# Swapping side chains on a minibinder for a DUF5067 protein

The target is a DUF5067 domain-containing protein, and the sequence used here may be just one domain of it.

Target: MNVKLLGSTLLISSLLLAACNSEETQKENKTEIAAKKVEKDQTKKEDVKTGLKEKTAVLDDINVKVLETEFIPKGTYEGQDKDQLGIIYEVKNKSDKEIDAISGWLAVFEATQDTKDTVNKLNVGGLPNLEKYTPFLDTQLDTIKKDGTLKNGIAYDLEDTTTPVILKATKGVNGEKLGEIKVNIEK

Starting binder, 68 residues: SKEKEKRRLKALKKFIKAVEKIVKDNIESLEDLKNDEGGTIESALKVIDYHYNLLKVATNIFIPKIKQ

Computed backbone of the complex, before any changes:
């Protein structure tokens, strides 16, 4: 009951559902399904659009929006031994599935610092021990109800402090690319 | 105190269950990729990385609760 919420329900099924389909649905229309075609045209058309717009990754099952980003120099809080990029985001659950904010974020976004010669995938670091972030420790695994939205925080350990961070959005873990958000490090 | 140790044990049991769930889901996801015509080494590594990051987050959630 309680343990299954750590994100497994979001991971693969969201990818498969999101990736599967609009075009094949149109082809199944070869039999006498003209009446169904009318329903399909009205429900599917303009209201279902996946992509990355205004720092919001829009998937079929969830929206993940970047609300703010913040450079946190090492030493800002006790025990911080790496420079970090802090991120506050929110996840909207548009499905009947059990989804939490951190599983939603990690299924959609990854962070890199791309130098001239290398692409460096950033590691998730500890949540910053700062008033802006510490309340999120209590809610990171809360289940988001259908049509509910939950705000959360995450941080990445930086490889350097001059290369911009690229937040790369996908339609789930192995999904197609939705786009990128470039975050300059503001010292 | 005995109440403090009971709370720590409860937090530890929850952490163990979370880790077990994450590992089980990782294995199941990798089995699904192995059976899928679209499965690749790159896609398997992304599944492993996803679950690795979930483990890091679970550690950050539960370790403070176990120590308090």
């Amino acid at each position: 009951m309680n343990v299954k919420l750590l994100g497994s329900t979001l991971l693969i099924s969201s990818l498969l559902l999101a990736a599967c389909n609009s075009e094949e649905t149109q082809k199944e229309n070869k039999t006498e399904i003209a009446a169904k075609k009318v329903e399909k045209d009205q429900t599917k058309k303009e209201d279902v659009k996946t992509g990355l717009k205004e720092k919001t990754a829009v998937l079929d099952d969830i929206n993940v929006k970047v609300l703010e980003t913040e450079f946190i120099p090492k030493g800002t809080y006790e025990g911080q031994d790496k420079d970090q990029l802090g991120i506050i985001y929110e996840v909207k659950n548009k499905s009947d599935k059990e989804i939490d904010a951190i599983s939603g974020w990690l299924a959609v976004f990854e962070a890199t610092q791309d130098t001239k010669d290398t692409v460096n995938k950033l590691n998730v670091g500890g949540l910053p021990n700062l008033e802006k972030y510490t309340p999120f420790l209590d809610t990171q695994l809360d289940t988001i109800k259908k049509d509910g939205t939950l705000k959360n925080g995450i941080a990445y350990d930086l490889e350097d402090t001059t290369t911009p961070v690229i937040l790369k959005a996908t339609k789930g873990v192995n999904g197609e690319k939705l786009g990128e958000i470039k975050v300059n490090i503001e010292k | 105190s005995k109440e403090k140790e009971k709370r720590r044990l409860k937090a530890l049991k929850k952490f163990i269950k979370a880790v077990e769930k994450i590992v089980k889901d990782n294995i199941e996801s990798l089995e699904d990729l192995k059976n899928d015509e679209g499965g690749t080494i790159e896609s398997a590594l992304k599944v492993i990385d996803y679950h690795y990051n979930l483990l890091k987050v679970a550690t950050n959630i539960f370790i403070p609760k176990i120590k308090q």

The site combines hydrophobic residues (Ile102, Leu106, Ala107, Val124, Leu141, Val173) with polar ones (Ser103, Lys121, Gln140, Asn174). The binder meets it with its second helix, where Asp49 forms a salt bridge to the target's Lys121. All structures and binding effects described here are computed, not measured.

Each trial makes swaps in the binder and is compared with the reference, the best design up to that point.

## 1. I22K and N53F

The binder's Ile22, in the first helix, has no steady target contact, while Asn53, in the second, packs against the target's Leu106 and Val124. What do lysine and phenylalanine do in their places?

Result: The variant ranks worse and cannot be placed confidently on the target. The ring may be too bulky at 53, or lysine may disturb the binder's own packing.

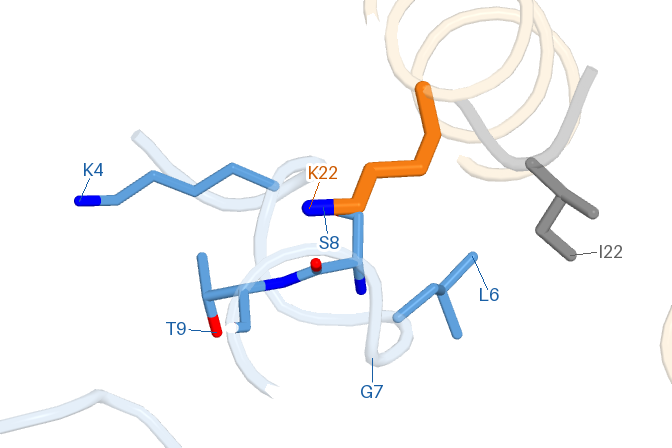
I22K is overlaid on the earlier pose near Lys4, Leu6 and Thr9, with the old side chain gray, the new one orange and target residues blue. The close-ups each come from a single predicted structure, whose polar contacts are dashed; some don't hold up in repeat predictions, and the text doesn't count them.

## 2. Y50L and I61T

The binder's Tyr50 hydrogen-bonds to the target's Ser103 backbone and lies against Leu106, Ala107 and Val173. Further along the helix, Ile61 rests on the target's Gln140 and Leu141. How do two smaller residues fare?

Result: The pair is predicted to be neutral, and the reference stays. In a different pose, Leu50 packs on the target's Leu15, Leu106 and Val173, and Thr61 hydrogen-bonds to the Leu127 backbone. These contacts may offset those lost.

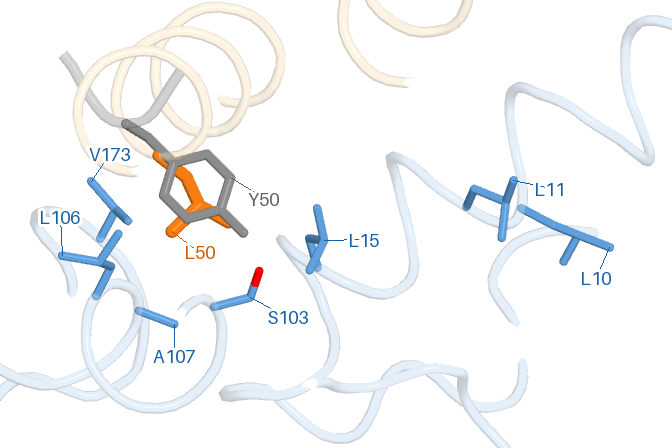
Y50L is shown with the target's Leu15, Ser103, Leu106, Ala107 and Val173.

## 3. K46T, V47A and N60Y

The binder's Lys46 leans on the target's Asn174, Val47 grazes Val173 and Asn174, and Asn60 brushes Gly125, Gly126, Leu127 and Leu137. What follows from shrinking the first two and enlarging the third?

Result: This design comes out behind in the prediction, with no reliable pose. Shorter side chains at 46 and 47 might lose their reach to the target, but no swap is isolated.

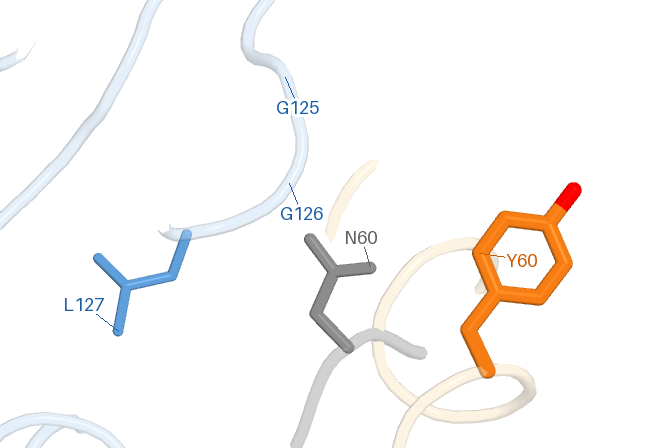
N60Y is overlaid on the earlier pose beside the target's Gly125, Gly126 and Leu127.

## 4. S43T, K46Y and V47I

The binder's Ser43 makes a backbone hydrogen bond to the target's Asn174, near the contacts of Lys46 and Val47. What happens when all three become bulkier?

Result: The swaps are predicted to destabilize the complex, and the pose is uncertain. Lysine has now been replaced by both a smaller and a larger residue, suggesting that its long, flexible chain matters.

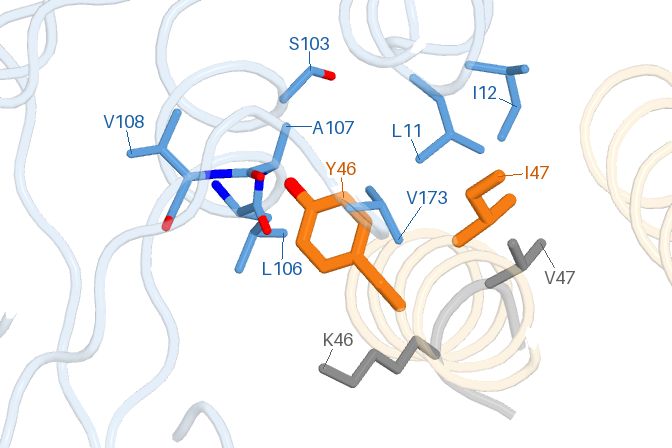
K46Y and V47I are overlaid on the earlier pose near the target's Leu106, Ala107 and Val173.

## 5. D32W and N53Q

Asp32, in the binder's first helix, makes no lasting target contact, and Asn53 sits on the target's Leu106 and Val124. What comes of a tryptophan and a longer amide?

Result: The variant ranks better and becomes the reference. Gln53 keeps the packing and adds hydrogen bonds to the target's Asn123 and the Val124 backbone, probably thanks to its extra methylene. Trp32 has no steady contact, though an indirect effect is possible.

As the pose shifts, the binder's Asp49, Leu54 and Val57 gain packing on the target's Lys121, Ser13 and Val124, respectively. Ser43 and Tyr50 lose their hydrogen bonds.

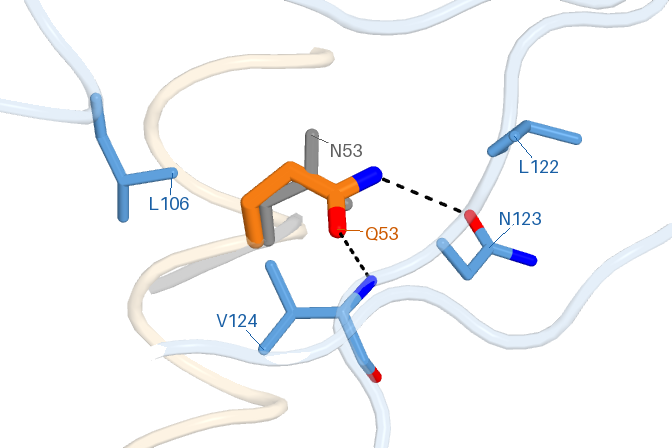
N53Q is shown with the target's Leu106, Asn123 and Val124, the old binder overlaid on the new pose.

## 6. K56L and N60Y

The binder's Lys56 now only skims the target's Asn123 and Val124, and Asn60 hydrogen-bonds to the Gly125 backbone. How do leucine and tyrosine compare?

Result: The prediction puts this design far ahead, making it the reference. In a shifted pose, Leu56 packs against the target's Asn123, and Tyr60 covers Gly125 and Gly126. Glycines leave the backbone exposed, which plausibly suits a flat ring. N60Y also appeared in trial 3, so that setback may reflect its companion swaps or the earlier background.

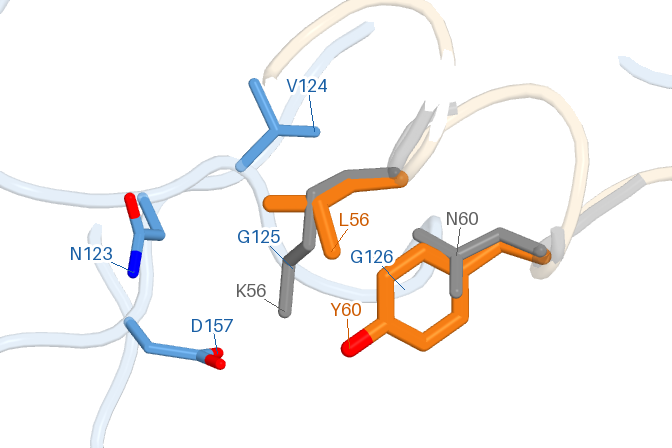
N60Y and K56L are shown with the target's Asn123, Val124, Gly125 and Gly126.

## 7. Q53M, V57T and F62A

The binder's Gln53 combines packing with hydrogen bonds to the target's Asn123 and Val124. Val57 touches the target's Leu15, Ile102 and Val124, while Phe62 just reaches Leu141. What is the effect of changing all three?

Result: The set is predicted to be strongly deleterious, and no dependable pose emerges. Methionine cannot reproduce the amide's hydrogen bonds, threonine puts a hydroxyl among hydrophobic groups, and alanine may weaken the binder's own packing. Any of these could contribute.

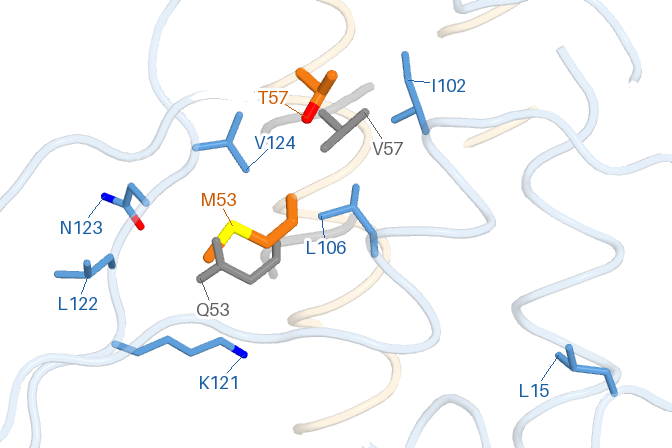
Q53M and V57T are shown with the target's Ile102, Leu106, Asn123 and Val124.

## 8. S29V, G39R and I61T

The binder's Ser29, in the first helix, grazes the target's Leu11, and Gly39, in the loop, has no steady contact. Ile61 packs on the target's Gln140 and Leu141. How does this combination rank?

Result: It ranks far worse. In a shifted pose, Val29 and Arg39 only brush the target's Leu10 and Val3, respectively, and Thr61 trades packing for a hydrogen bond to Gln140. Since I61T was part of a neutral pair earlier, the cost may instead come from losing a flexible loop glycine.

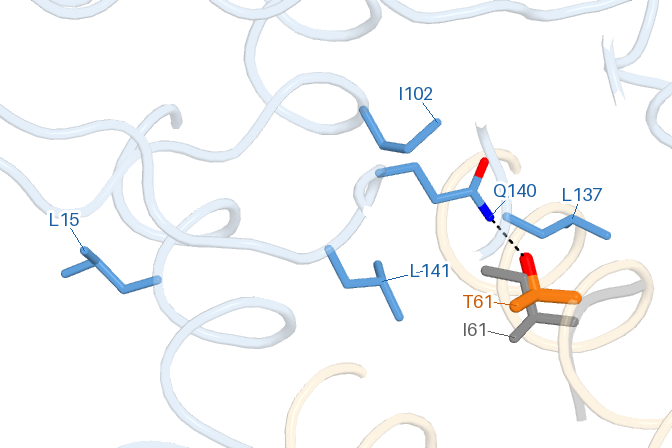
I61T is shown with the target's Leu137, Gln140 and Leu141.

## 9. S43D, I61R and P64Y

The binder's Ser43 is barely in reach of the target's Asn174, Ile61 rests on Gln140 and Leu141, and Pro64 has no stable contact. What do swaps at both ends of the binding helix bring?

Result: They are predicted to stabilize the complex, and this design becomes the reference. The pose shifts, and Asp43 hydrogen-bonds to the target's Asn174. Arg61 keeps the packing on Leu141 while hydrogen-bonding to Gln140 and the Leu137 backbone, and Tyr64 lies against Leu137. Arginine's long chain and polar tip seem suited to this mixed surface, and removing proline may steady the helix, but the credit cannot be divided.

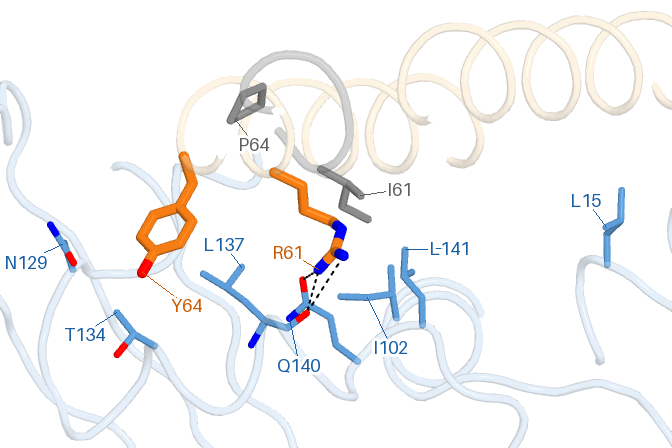
I61R and P64Y are shown with the target's Leu137, Gln140 and Leu141.

## 10. W32Y and Y64F

The binder's Trp32 has no steady target contact, and Tyr64 packs on the target's Leu137. Does the choice of aromatic ring matter?

Result: The ranking hardly changes, so the reference is kept. With a shift in pose, Tyr32 grazes the target's Leu17, and Phe64 packs on Asn129, Thr134 and Leu137. The hydroxyl at 64 appears dispensable.

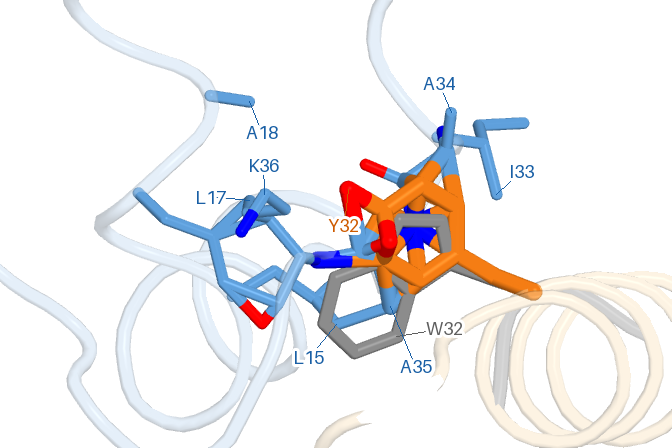
W32Y is shown near the target's Leu15, Leu17 and Ala18, the old binder overlaid on the new pose.

## 11. D43L and K46F

The binder's Asp43 hydrogen-bonds to the target's Asn174, and Lys46 lies along Val173 and Asn174. What if both become hydrophobic?

Result: The design falls far behind in the prediction. Both new residues pack on the target's Val173, but neither holds Asn174, and in the shifted pose the binder's Tyr50 loses its packing on Ala107 and Val173. The pair seems to give up a polar attachment and displace a useful neighbor.

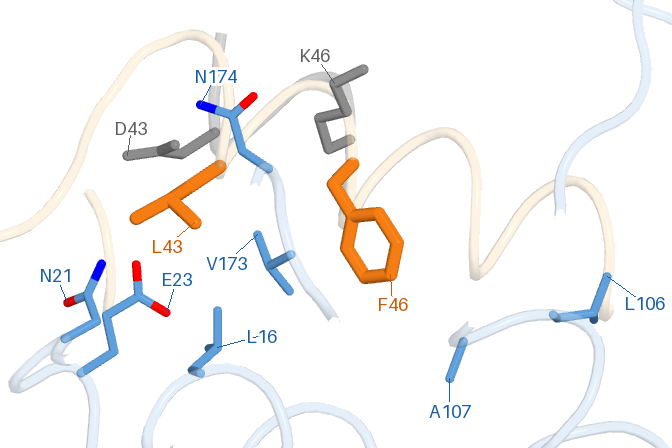
K46F and D43L are shown with the target's Leu106, Ala107, Val173 and Asn174.

## 12. E28S and G38E

Neither Glu28, in the binder's first helix, nor Gly38, in its loop, touches the target steadily. What does moving a negative charge between them do?

Result: The change is predicted to be neutral. The pose shifts, but neither new residue finds a lasting contact, which probably explains the lack of effect.

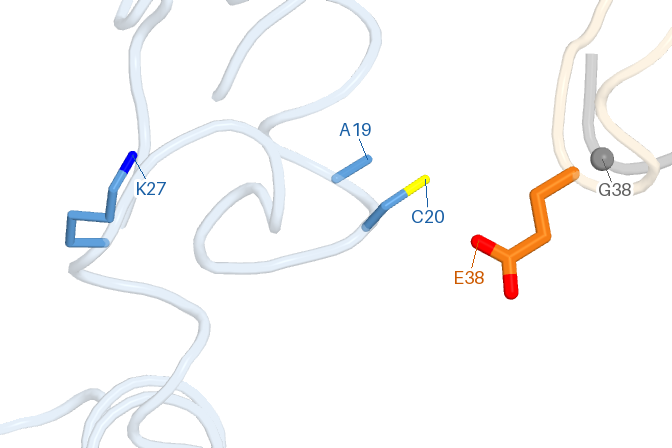
G38E is shown near the target's Ala19, Cys20 and Lys27.

## 13. D25N and G38K

Asp25, in the binder's first helix, also lacks a steady contact, like Gly38. How does a more positive binder fare?

Result: It ranks about level with the reference, which stays. In a shifted pose, Asn25 packs on the target's Leu15, and Lys38 skims Asn2, Lys4, Leu5 and Leu6. These peripheral contacts apparently add little.

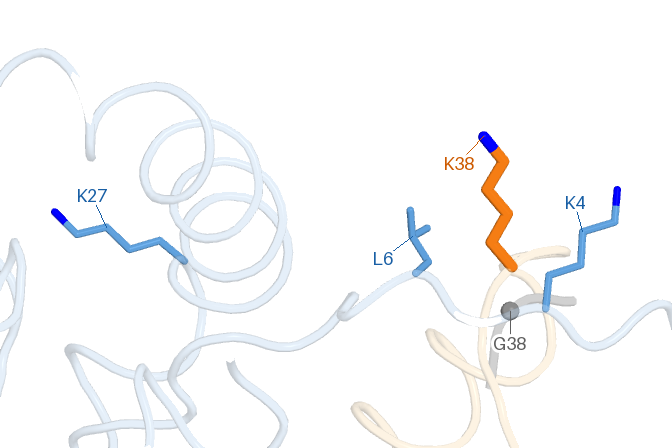
G38K is shown near the target's Lys4, Leu6 and Lys27.

## 14. N35L and D43Q

Asn35, in the binder's first helix, has no regular target partner, while Asp43 hydrogen-bonds to the target's Asn174. What changes with leucine and glutamine?

Result: The prediction shows no clear difference, and the reference stands. The pose shifts, Leu35 finds no steady contact, and Gln43 packs on the target's Asn174 and keeps a hydrogen bond to it through the backbone. A negative charge at 43 therefore seems unnecessary.

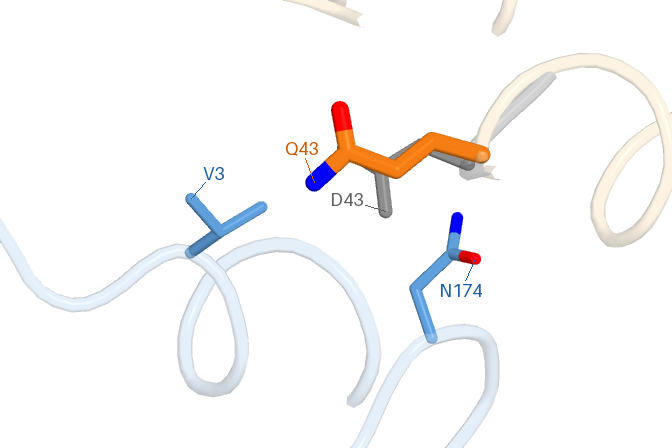
D43Q is shown with the target's Val3 and Asn174, the old binder overlaid on the new pose.

## 15. Y50H and V57T

The binder's Tyr50 now hydrogen-bonds to the target's Leu15 backbone and packs on Leu106, Ala107 and Val173. Val57 rests on the target's Ile102. How do more polar residues compare?

Result: They are predicted to destabilize the complex greatly. In a shifted pose, His50 keeps the target's Leu106 and Val173 but loses Ala107 and the hydrogen bond, while Thr57 still meets Ile102. Leucine at 50 was tolerated in trial 2, so burying polar groups is a likelier cost than reduced size.

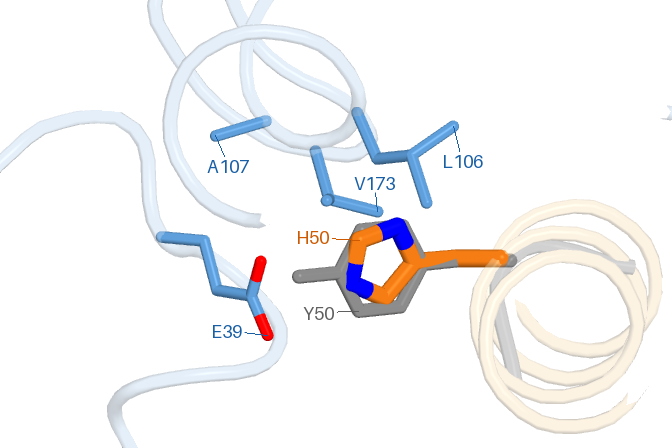
Y50H is shown with the target's Leu106, Ala107 and Val173, the old binder overlaid on the new pose.

## 16. Y50W, Y52F and Q53M

The binder's Tyr50 and Gln53 both pack on the target's Leu106 and make hydrogen bonds, while Tyr52 lightly touches Asn123. What does a more hydrophobic helix center do?

Result: The variant ranks far worse, without a trustworthy pose. Tryptophan may be too large at 50, and methionine again removes the amide at 53, though neither is tested alone.

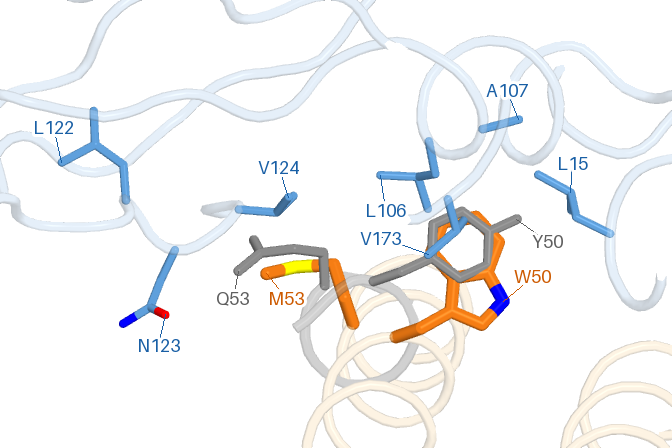
Y50W and Q53M are shown with the target's Leu106, Ala107, Asn123, Val124 and Val173.

## 17. D25S and V57T

The binder's Asp25 has no steady contact, and Val57 packs against the target's Ile102. What happens when each becomes a small hydroxyl-bearing residue?

Result: The pair is predicted to be strongly deleterious, and the binder's placement is uncertain. Position 25 accepted asparagine, whereas every variant with V57T ranks far worse. Threonine resembles valine in shape, so its polarity is the likely problem, although it is never the only swap.

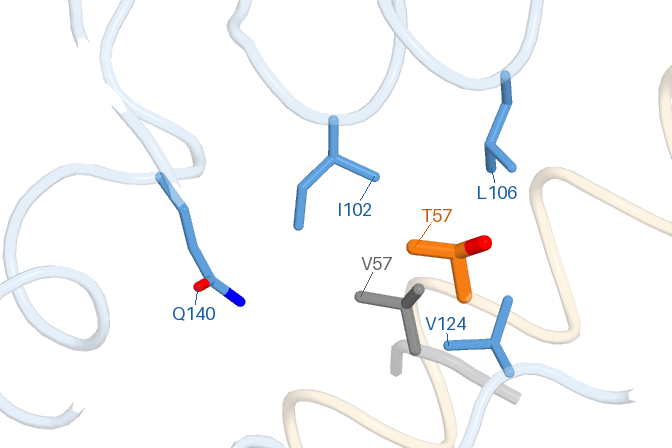
V57T is shown with the target's Ile102, Leu106, Val124 and Gln140.

## What this target wants from a binder

The best design comes from trial 9 and carries D32W, S43D, N53Q, K56L, N60Y, I61R and P64Y. It ranks far better than the start, with a confidently predicted interface.

Final binder: SKEKEKRRLKALKKFIKAVEKIVKDNIESLEWLKNDEGGTIEDALKVIDYHYQLLLVATYRFIYKIKQ

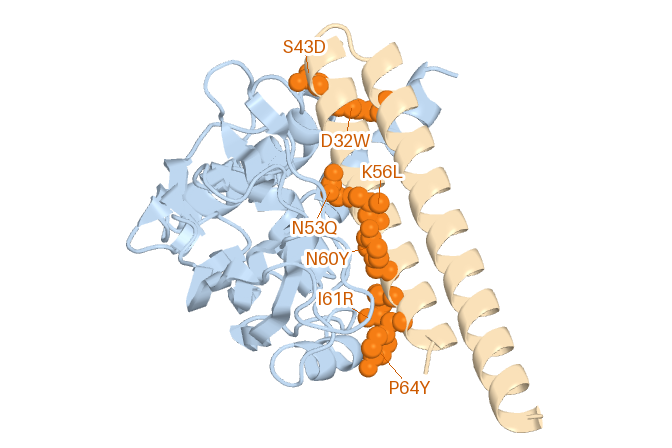
The final complex shows the target in pale blue, the binder in pale orange and side chains that differ from the start as orange spheres.

The predictions favor one helix with a largely hydrophobic center. The binder's Tyr50 and Leu54 cover the target's Leu106, and Val57 meets Ile102. Beside them, Gln53 supplies an amide that reaches the target's Asn123 and Val124, Leu56 packs on Asn123, and Tyr60 lays a ring over Gly125 and Gly126.

At one end, the favored arrangement is aspartate or glutamine at 43 and lysine at 46, both engaging the target's Asn174. The binder's Asp49 pairs with Lys121, despite lying near the like-charged Glu110. At the other end, the predictions favor arginine at 61 for the target's Gln140, Leu141 and Leu137 backbone, with an aromatic ring at 64 against Leu137.

They disfavor threonine at 57, methionine or phenylalanine at 53, histidine or tryptophan at 50, and replacing Lys46, although all these lessons come from combined swaps. Added contacts from the first helix and loop bring no clear predicted benefit.